# Reading the interface of a minibinder and a phage transglycosylase

The target is a transglycosylase SLT domain-containing protein from an uncultured Caudovirales phage.

Target sequence: MLEKLLLLLAPTYVEQEKKVEITAVRQYVREQYSATQWKCIDELWQRESSWRTRNKPWRARNESSGAYGIPQALPASKMVSHGVDFTTNPITQVRWGMDYITKRYNTPCEALAFHNRKGWY

Starting minibinder: MPLTDEELAALGAEYADAESYREMLEVLRKHAEELPRAAETEDGRELLYIMVEDLAYQREREAAQ

Modelled complex:
Amino acid sequence: MLEKLLLLLAPTYVEQEKKVEITAVRQYVREQYSATQWKCIDELWQRESSWRTRNKPWRARNESSGAYGIPQALPASKMVSHGVDFTTNPITQVRWGMDYITKRYNTPCEALAFHNRKGWY
Amino acid sequence: MPLTDEELAALGAEYADAESYREMLEVLRKHAEELPRAAETEDGRELLYIMVEDLAYQREREAAQ
């Protein structure tokens, strides 16, 4: 069964990217927060996926854990709750990531503080 | 016939709820006849690829425990 899935994907796999500028994505996130909370989420996601400096942070994959994308979701498929296009659409990824932070930590600064202590969030 | 976005999202959500390698495999086996239909669209192919990678990483995490 799994061999058939891999064979199904191998000859037809086509990697495509939606044309979204990371500057626009960062602005979208910035608009959701106070200046203080924005600085915290900006730093958190810089540490997670290098989203200010990496060429395609929405494609960032931690090779050890498999964490994926701007928020480093683990497993990556959890982001499907915010859209089937999560694999290539950074807006879908950050919407998921902001919801995750709110539900688990309430605020980005609390998530960053946790990350400072544990090295993950 | 391709899966709709709603059907793809439902497949992905069921898969994302799996808590182990075995549960992930069970979701894939349950939906085995739908997987070729999922692969008919770009979004479906990307989702399936991510699911396969998630499965491989889950296996490695459990082997390390």
């Amino acid at each position: 069964m799994l061999e058939k899935l891999l064979l199904l994907l191998a000859p037809t796999y086509v990697e495509q990217e939606k044309k979204v500028e990371i500057t626009a994505v960062r602005q979208y996130v910035r608009e959701q927060y106070s200046a203080t909370q924005w600085k915290c989420i900006d730093e958190l996601w810089q540490r997670e996926s290098s989203w200010r400096t990496r060429n395609k942070p929405w494609r960032a994959r931690n090779e050890s854990s498999g964490a994926y994308g701007i928020p480093q979701a683990l497993p990556a498929s959890k982001m499907v709750s915010h859209g089937v296009d999560f694999t290539t659409n950074p807006i879908t990824q950050v919407r998921w990531g902001m919801d995750y932070i709110t539900k688990r930590y309430n605020t980005p600064c609390e998530a960053l503080a946790f990350h400072n202590r544990k090295g993950w969030y | 016939m391709p899966l709709t976005d709603e059907e793809l999202a439902a497949l992905g959500a069921e898969y994302a709820d799996a808590e182990s390698y075995r549960e992930m495999l069970e979701v894939l086996r349950k939906h085995a006849e739908e997987l070729p239909r999922a692969a008919e669209t770009e979004d479906g192919r990307e989702l399936l690829y991510i699911m396969v990678e998630d499965l491989a990483y889950q296996r490695e995490r459990e082997a390390a425990q």

All structures and binding outcomes here are computational predictions, and none has been measured.

## Helices 1 and 3

Is the Ala13→Val candidate predicted to retain less affinity than the starting design, our current lead?

Prediction: Yes, far less. Ala13, in binder helix 1, only grazes target Val80, and with valine no reliable binding pose emerges. A branched side chain may be too bulky here, and valine also suits helices less well than alanine.

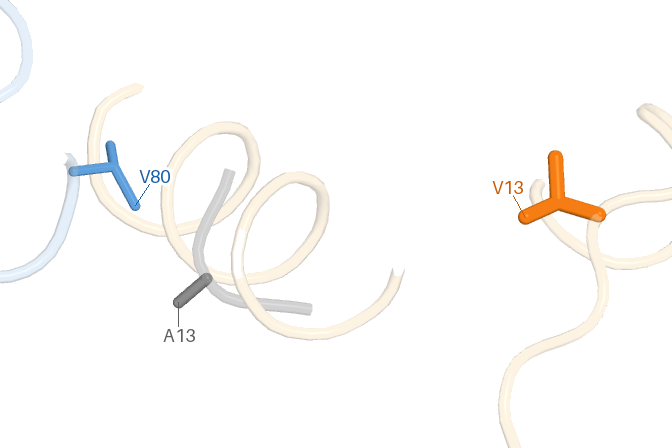
Ala13→Val overlaid on the earlier pose near target Val80, with the old side chain gray, the new one orange and target residues blue. In every panel, a dashed line is a polar contact in that particular model; the text goes by what most predictions agree on, which may be fewer bonds.

How does Glu53→Phe fare against the current lead?

Prediction: It fares worse. Glu53, in binder helix 3, rests against target Arg61 and forms a salt bridge with it. Phenylalanine cannot supply that charge, which may be part of why this candidate has no dependable pose.

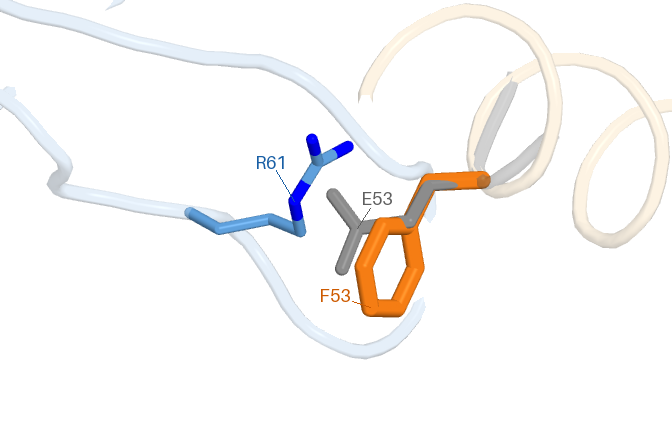
Glu53→Phe beside target Arg61.

Does predicted binding rise after Ala16→Arg?

Prediction: No, it falls sharply. Binder Ala16, in helix 1, nestles against target Ser77 and Lys78, with a backbone hydrogen bond to the lysine. Arginine leaves the pose uncertain, probably because a long side chain crowds this close approach.

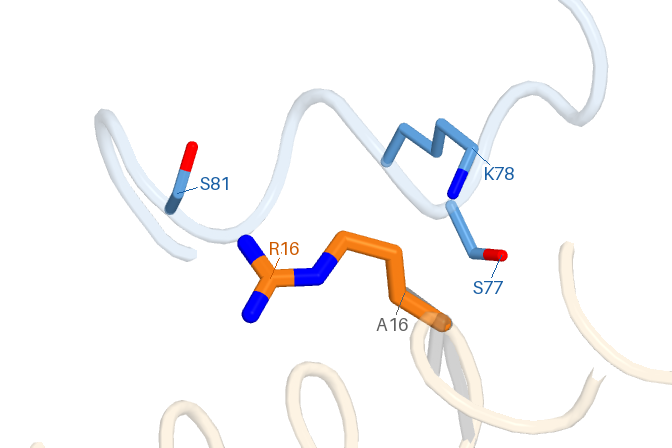
Ala16→Arg overlaid on the earlier pose, with target Ser77, Lys78 and Ser81.

Is Glu46→Ile expected to hold less affinity than the current lead?

Prediction: Yes, much less. Glu46, in binder helix 3, lies against target Tyr13 and Thr87 and forms a salt bridge with target Arg59. Isoleucine gives no convincing pose, suggesting that this spot needs polar interactions as well as packing.

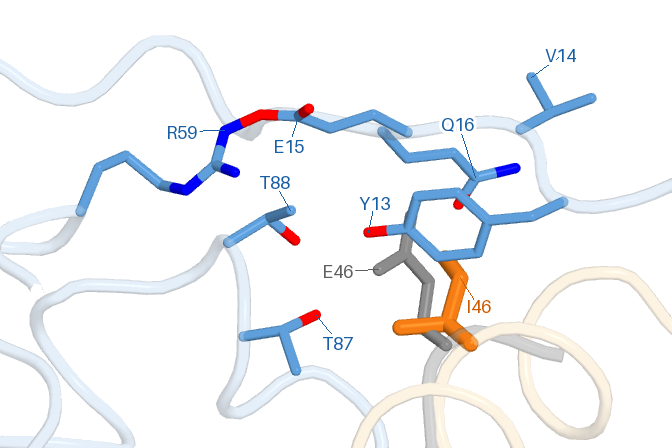
Glu46→Ile among target Tyr13, Arg59 and Thr87.

## Contacts with the target's Met1, Arg61 and Lys78

How does Ala32→Val compare with the current lead?

Prediction: It fares about equally. Ala32, in binder helix 2, touches target Met1, while valine makes no lasting contact. Binder Leu28 and Arg29 pick up Met1 instead, which may offset the loss. The lead keeps alanine.

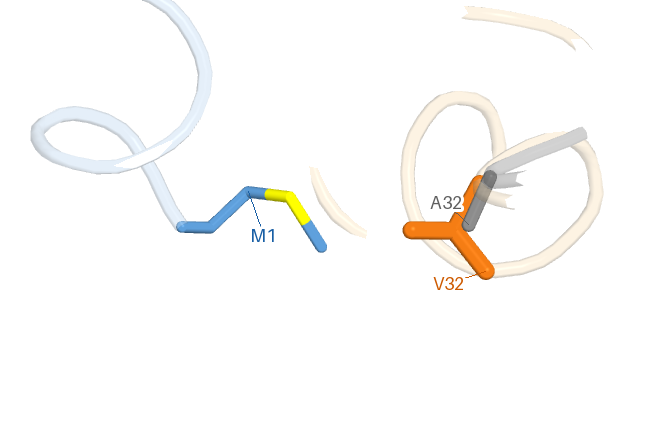
Ala32→Val near target Met1.

Does modelled binding rise with Ala16→His?

Prediction: No, it drops steeply. Where the binder's alanine fits against target Ser77 and Lys78, histidine yields no trustworthy pose. Its ring is mostly uncharged, so size looks a likelier shared problem with arginine than charge does.

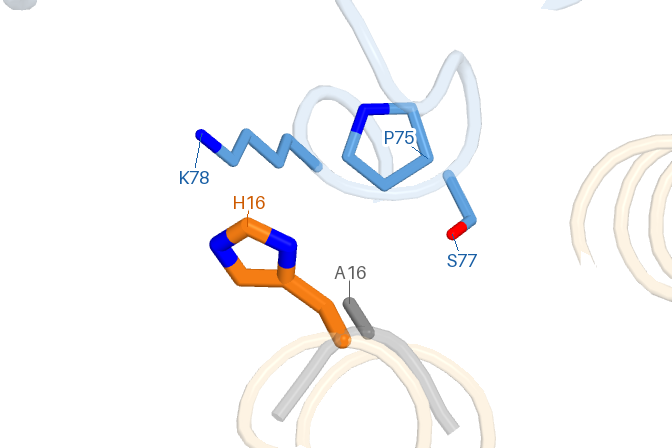
Ala16→His beside target Pro75, Ser77 and Lys78.

Does Glu53→Asp retain less predicted affinity than the current lead?

Prediction: Yes, it retains less. The binder's aspartate keeps both the packing and the salt bridge with target Arg61. Binder Arg29 even gains target Met1, and binder Tyr57 gains target Ser64, so the contacts do not explain the decline. Glutamate's extra reach may allow a more comfortable pairing.

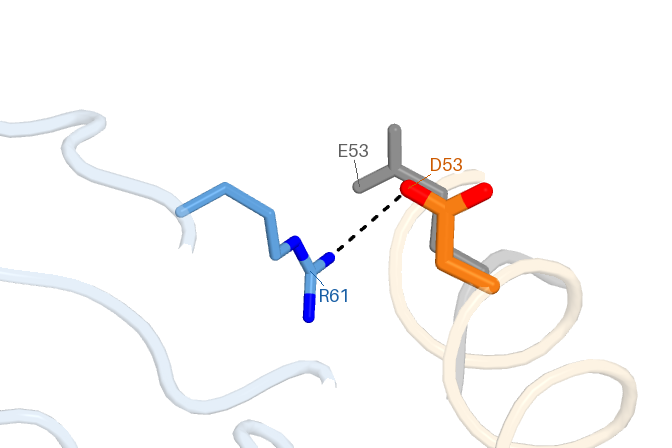
Glu53→Asp beside target Arg61.

How well does Ala16→Leu do against the current lead?

Prediction: It does far worse. Leucine is uncharged and favors helices, yet no reliable pose remains when it replaces the binder's alanine against target Ser77 and Lys78. Basic, aromatic and aliphatic replacements all lose heavily, which points to a lack of room.

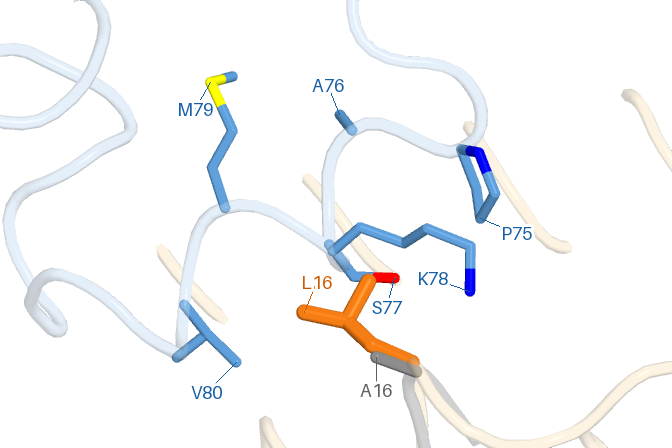
Ala16→Leu overlaid on the earlier pose, with target residues Pro75 through Val80.

## Along helix 3

Does computed binding rise after Asp43→His?

Prediction: Yes, it rises. Both residues at binder position 43 lean on target Val84. Histidine offers a broader surface and removes a negative charge near target Asp85, and either could help. In addition, binder Leu28 takes over target Met1 from binder Ala32, and binder Val52 gains target Leu2. This candidate becomes the current lead, and His43 carries forward.

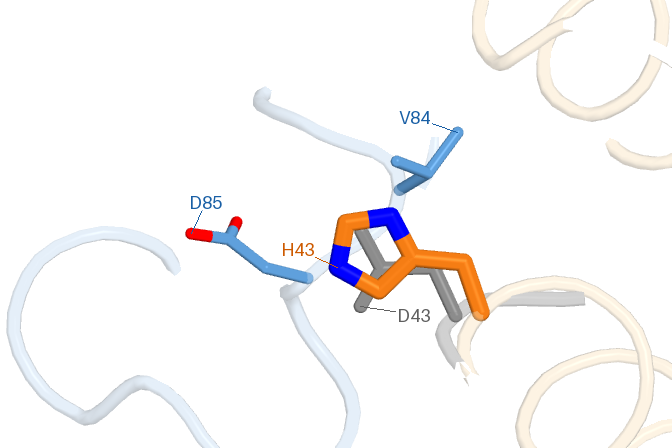
Asp43→His beside target Val84 and Asp85.

Is Tyr57→Ala predicted to keep less affinity than the current lead?

Prediction: Yes, far less. Binder Tyr57 spreads across a target loop, touching Arg61, Glu63, Ser65 and Gly66. With alanine the pose becomes uncertain, presumably because a methyl group cannot cover what the ring does.

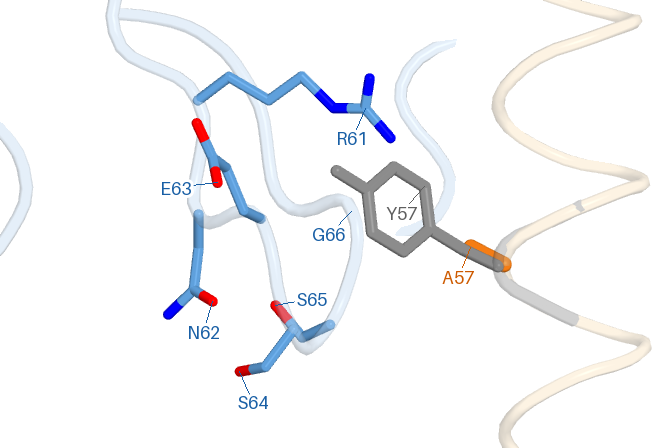
Tyr57→Ala against the target loop from Arg61 to Gly66.

How does Tyr57→Arg fare against the current lead?

Prediction: It fares worse. The binder's new arginine keeps the contact with target Gly66 and engages target Glu63 through a salt bridge and a hydrogen bond to its backbone. However, it also brings positive charge close to target Arg61.

Binder Glu53 stops packing against that arginine, and binder Asp54 loses its contact with target Pro75 and its hydrogen bond to target Ala76. Binder Leu55 does gain target Leu2, but the loop seems better served by a broad, neutral ring.

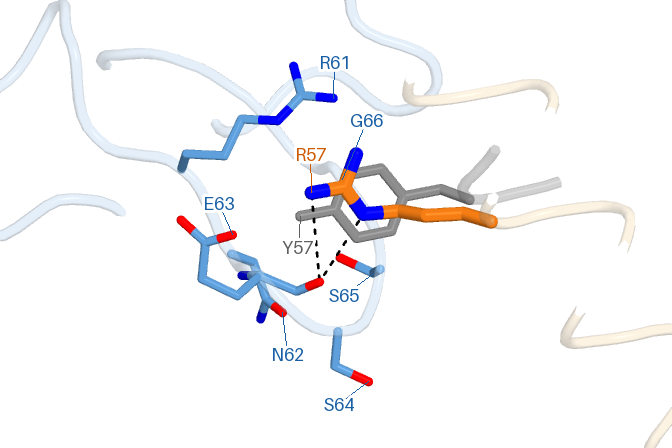
Tyr57→Arg near target Arg61, Glu63 and Gly66.

## Around the target's first helix and Val84

Does predicted binding rise with Arg29→Leu?

Prediction: No, it stays about flat. Arg29, in binder helix 2, touches target Met1, whereas leucine finds no consistent partner. Binder Leu28 loses target Met1 and Leu5, binder Leu35 also loses Leu5, and binder Leu8 gains target Val84. These helix 2 contacts appear able to shift at little cost, and the lead keeps arginine.

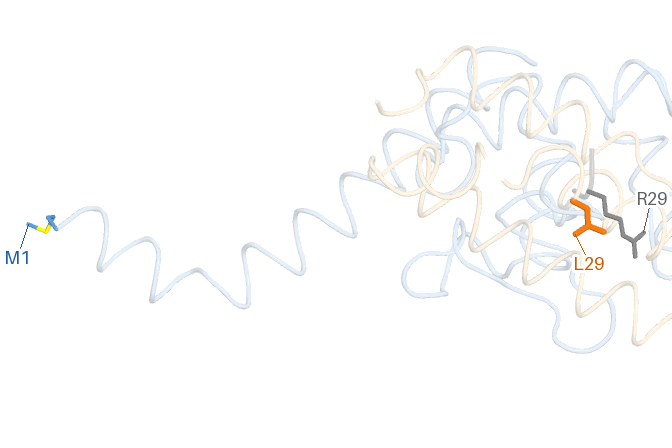
Arg29→Leu near target Met1.

Is Ala9→Ile expected to retain less affinity than the current lead?

Prediction: No, it holds more. Ala9, in binder helix 1, hardly reaches target Val80 and Val84, while isoleucine sits against Val84. Binder Leu8 also gains Val84, binder Leu47 gains Val80, and binder Leu48 gains target Leu5.

Fuller hydrophobic packing plausibly outweighs the losses: binder Leu35 leaves target Leu5, binder Arg45 leaves target Leu9, and binder Glu46 gives up its salt bridge with target Arg59. The candidate becomes the current lead, carrying Ile9 and His43.

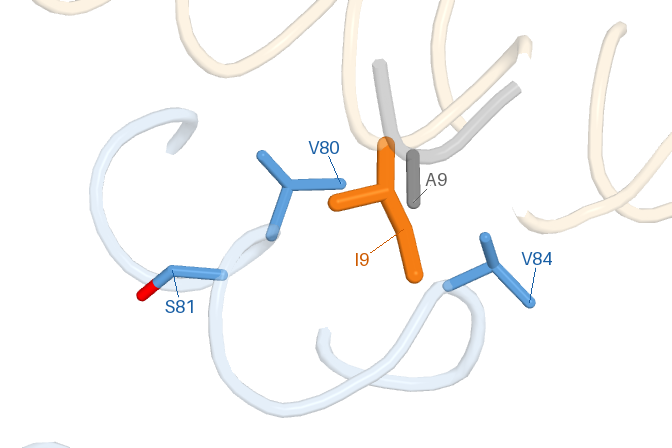
Ala9→Ile beside target Val80, Ser81 and Val84.

How does Glu46→Ile fare when made in this lead?

Prediction: It fares worse. Here binder Glu46 touches target Glu15 and hydrogen-bonds to target Thr87. Isoleucine settles against target Tyr13 and Thr87, but its side chain cannot hydrogen-bond, and binder Glu53 stops packing against target Arg61. The edit loses with or without an Arg59 salt bridge to break, suggesting a broader need for a polar group.

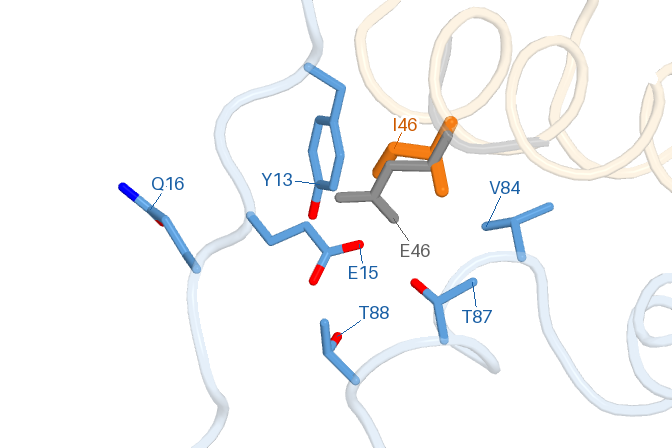
Glu46→Ile among target Tyr13, Glu15 and Thr87.

Does modelled binding rise after Glu42→Asp?

Prediction: No, it is essentially unchanged. Glu42, in binder helix 3, rests on target Gln16, while the shorter aspartate only brushes target Val14. Target Leu5 trades binder Leu48 for binder Leu35. The Gln16 contact seems to contribute little, and the lead keeps glutamate.

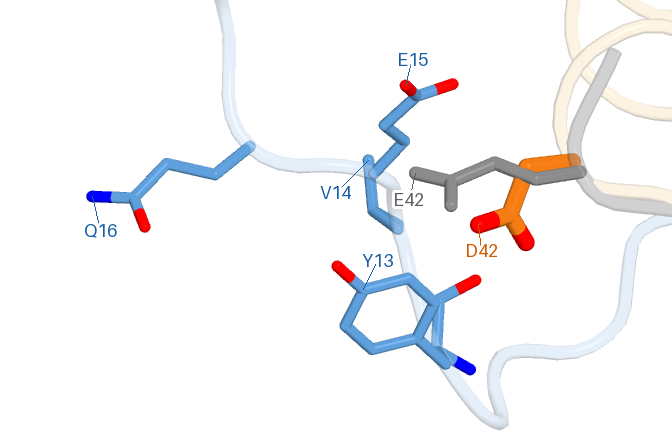
Glu42→Asp near target Val14 and Gln16.

Does Leu35→Gln hold less computed affinity than the current lead?

Prediction: Yes, it holds less. Leu35, in binder helix 2, lightly touches target Met1, Leu5 and Leu8, and glutamine makes no persistent contact. Binder Leu25 gains target Met1, and binder Glu33 gains target Lys4.

Farther away, binder Ile9 moves from target Val84 to Val80, and binder Ala16 loses its packing against target Ser77 and its hydrogen bond to Lys78. Leucine may therefore help position the whole binder, despite making so little direct contact.

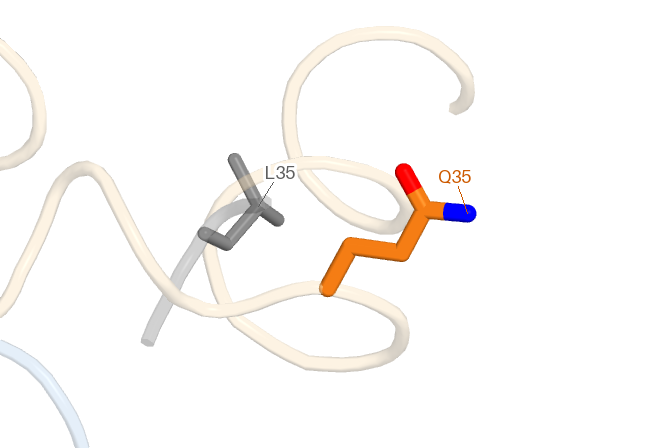
Leu35→Gln with the old binder overlaid on the new pose, and no target residue near enough to be drawn.

## The Ser77 region and helix 2

How does Tyr15→Phe compare with the current lead?

Prediction: It fares better. At position 15 in binder helix 1, either ring only skims target Ser77. The new contact is a salt bridge between binder Asp17 and target Lys78. Removing the hydroxyl may let this region settle differently, though the ring's own contacts do not explain the gain. Phe15 joins Ile9 and His43 in the current lead.

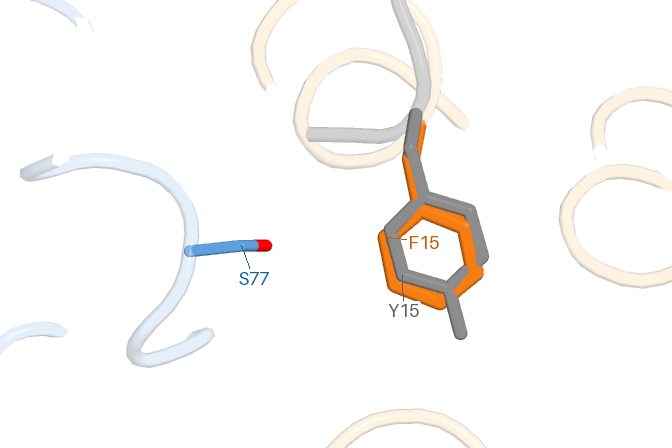
Tyr15→Phe near target Ser77.

Does predicted binding rise with Lys30→Arg?

Prediction: No, it stays roughly level. Neither residue at this position in binder helix 2 keeps a contact with the target, and the charge is conserved. The salt bridge from binder Asp17 to target Lys78 disappears without evident cost, which cautions against crediting it alone for the previous gain. The lead keeps lysine.

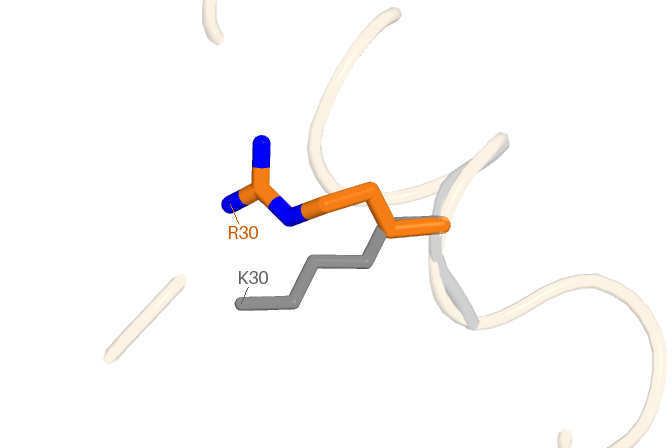
Lys30→Arg, with no target residue near enough to be drawn.

Is Asp54→Glu expected to retain less affinity than the current lead?

Prediction: Yes, it retains less. Asp54, in binder helix 3, sits against target Pro75 and Ala76 and hydrogen-bonds to the backbone of Ala76 and Ser77 and to the Ser77 side chain. Glutamate preserves all of this and adds packing against Ser77. Binder His43, Glu46 and Tyr57 also gain target Asp85, Arg59 and Ser64, respectively.

However, binder Ala16 and Asp17 lose their polar bonds to target Lys78, and binder Leu47 leaves target Val80. The longer side chain may keep its own bonds by nudging nearby parts of the binder away. The lead keeps aspartate.

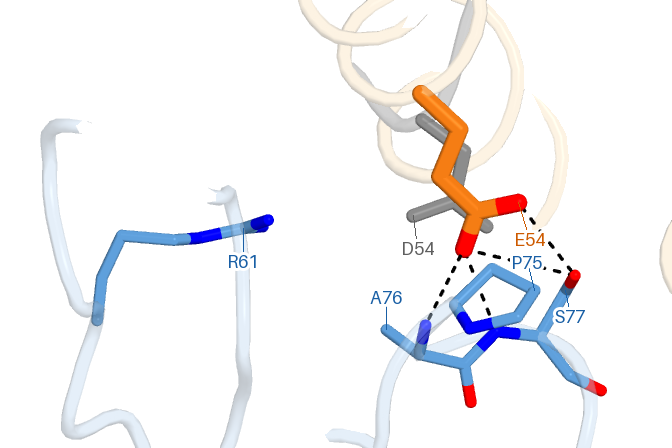
Asp54→Glu among target Arg61, Pro75, Ala76 and Ser77.

## What the target wants from a binder

The best design combines Ala9→Ile, Tyr15→Phe and Asp43→His. It has a confidently modelled interface and is predicted to bind far better than the starting design.

Final minibinder: MPLTDEELIALGAEFADAESYREMLEVLRKHAEELPRAAETEHGRELLYIMVEDLAYQREREAAQ

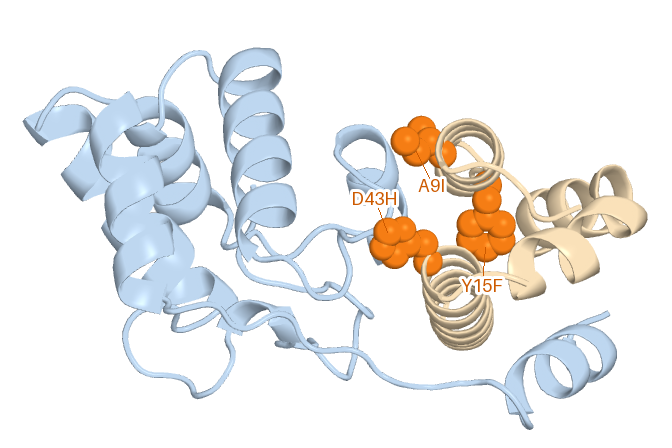
The final complex, with the target pale blue, the binder pale orange and the side chains that differ from the start as orange spheres.

The predictions favor an interface carried mainly by binder helix 3. Asp54 supplies a short acid that accepts hydrogen bonds where the target's Ala76 helix begins. Glu53 supplies a longer acid for target Arg61, Tyr57 lays a neutral ring across the neighboring loop, and Glu46 offers a polar group to target Thr87. Binder Leu47, Leu48, Tyr49, Ile50 and Val52 provide hydrophobic packing in the model, although no edit tests them.

Around target Val84, the predictions favor more side-chain surface, with isoleucine at binder position 9 and histidine at 43. They also favor alanine at binder positions 13 and 16, phenylalanine at 15 and leucine at 35. Binder positions 29, 30, 32 and 42 tolerate the edits tried.

They argue against enlarging binder Ala13 or Ala16, replacing Glu46 or Glu53 with hydrophobic residues, making position 35 polar, and trading the Tyr57 ring for a small or positive side chain. Even exchanging aspartate and glutamate at 53 or 54 weakens predicted binding, so each acid appears to need a particular length as well as its charge.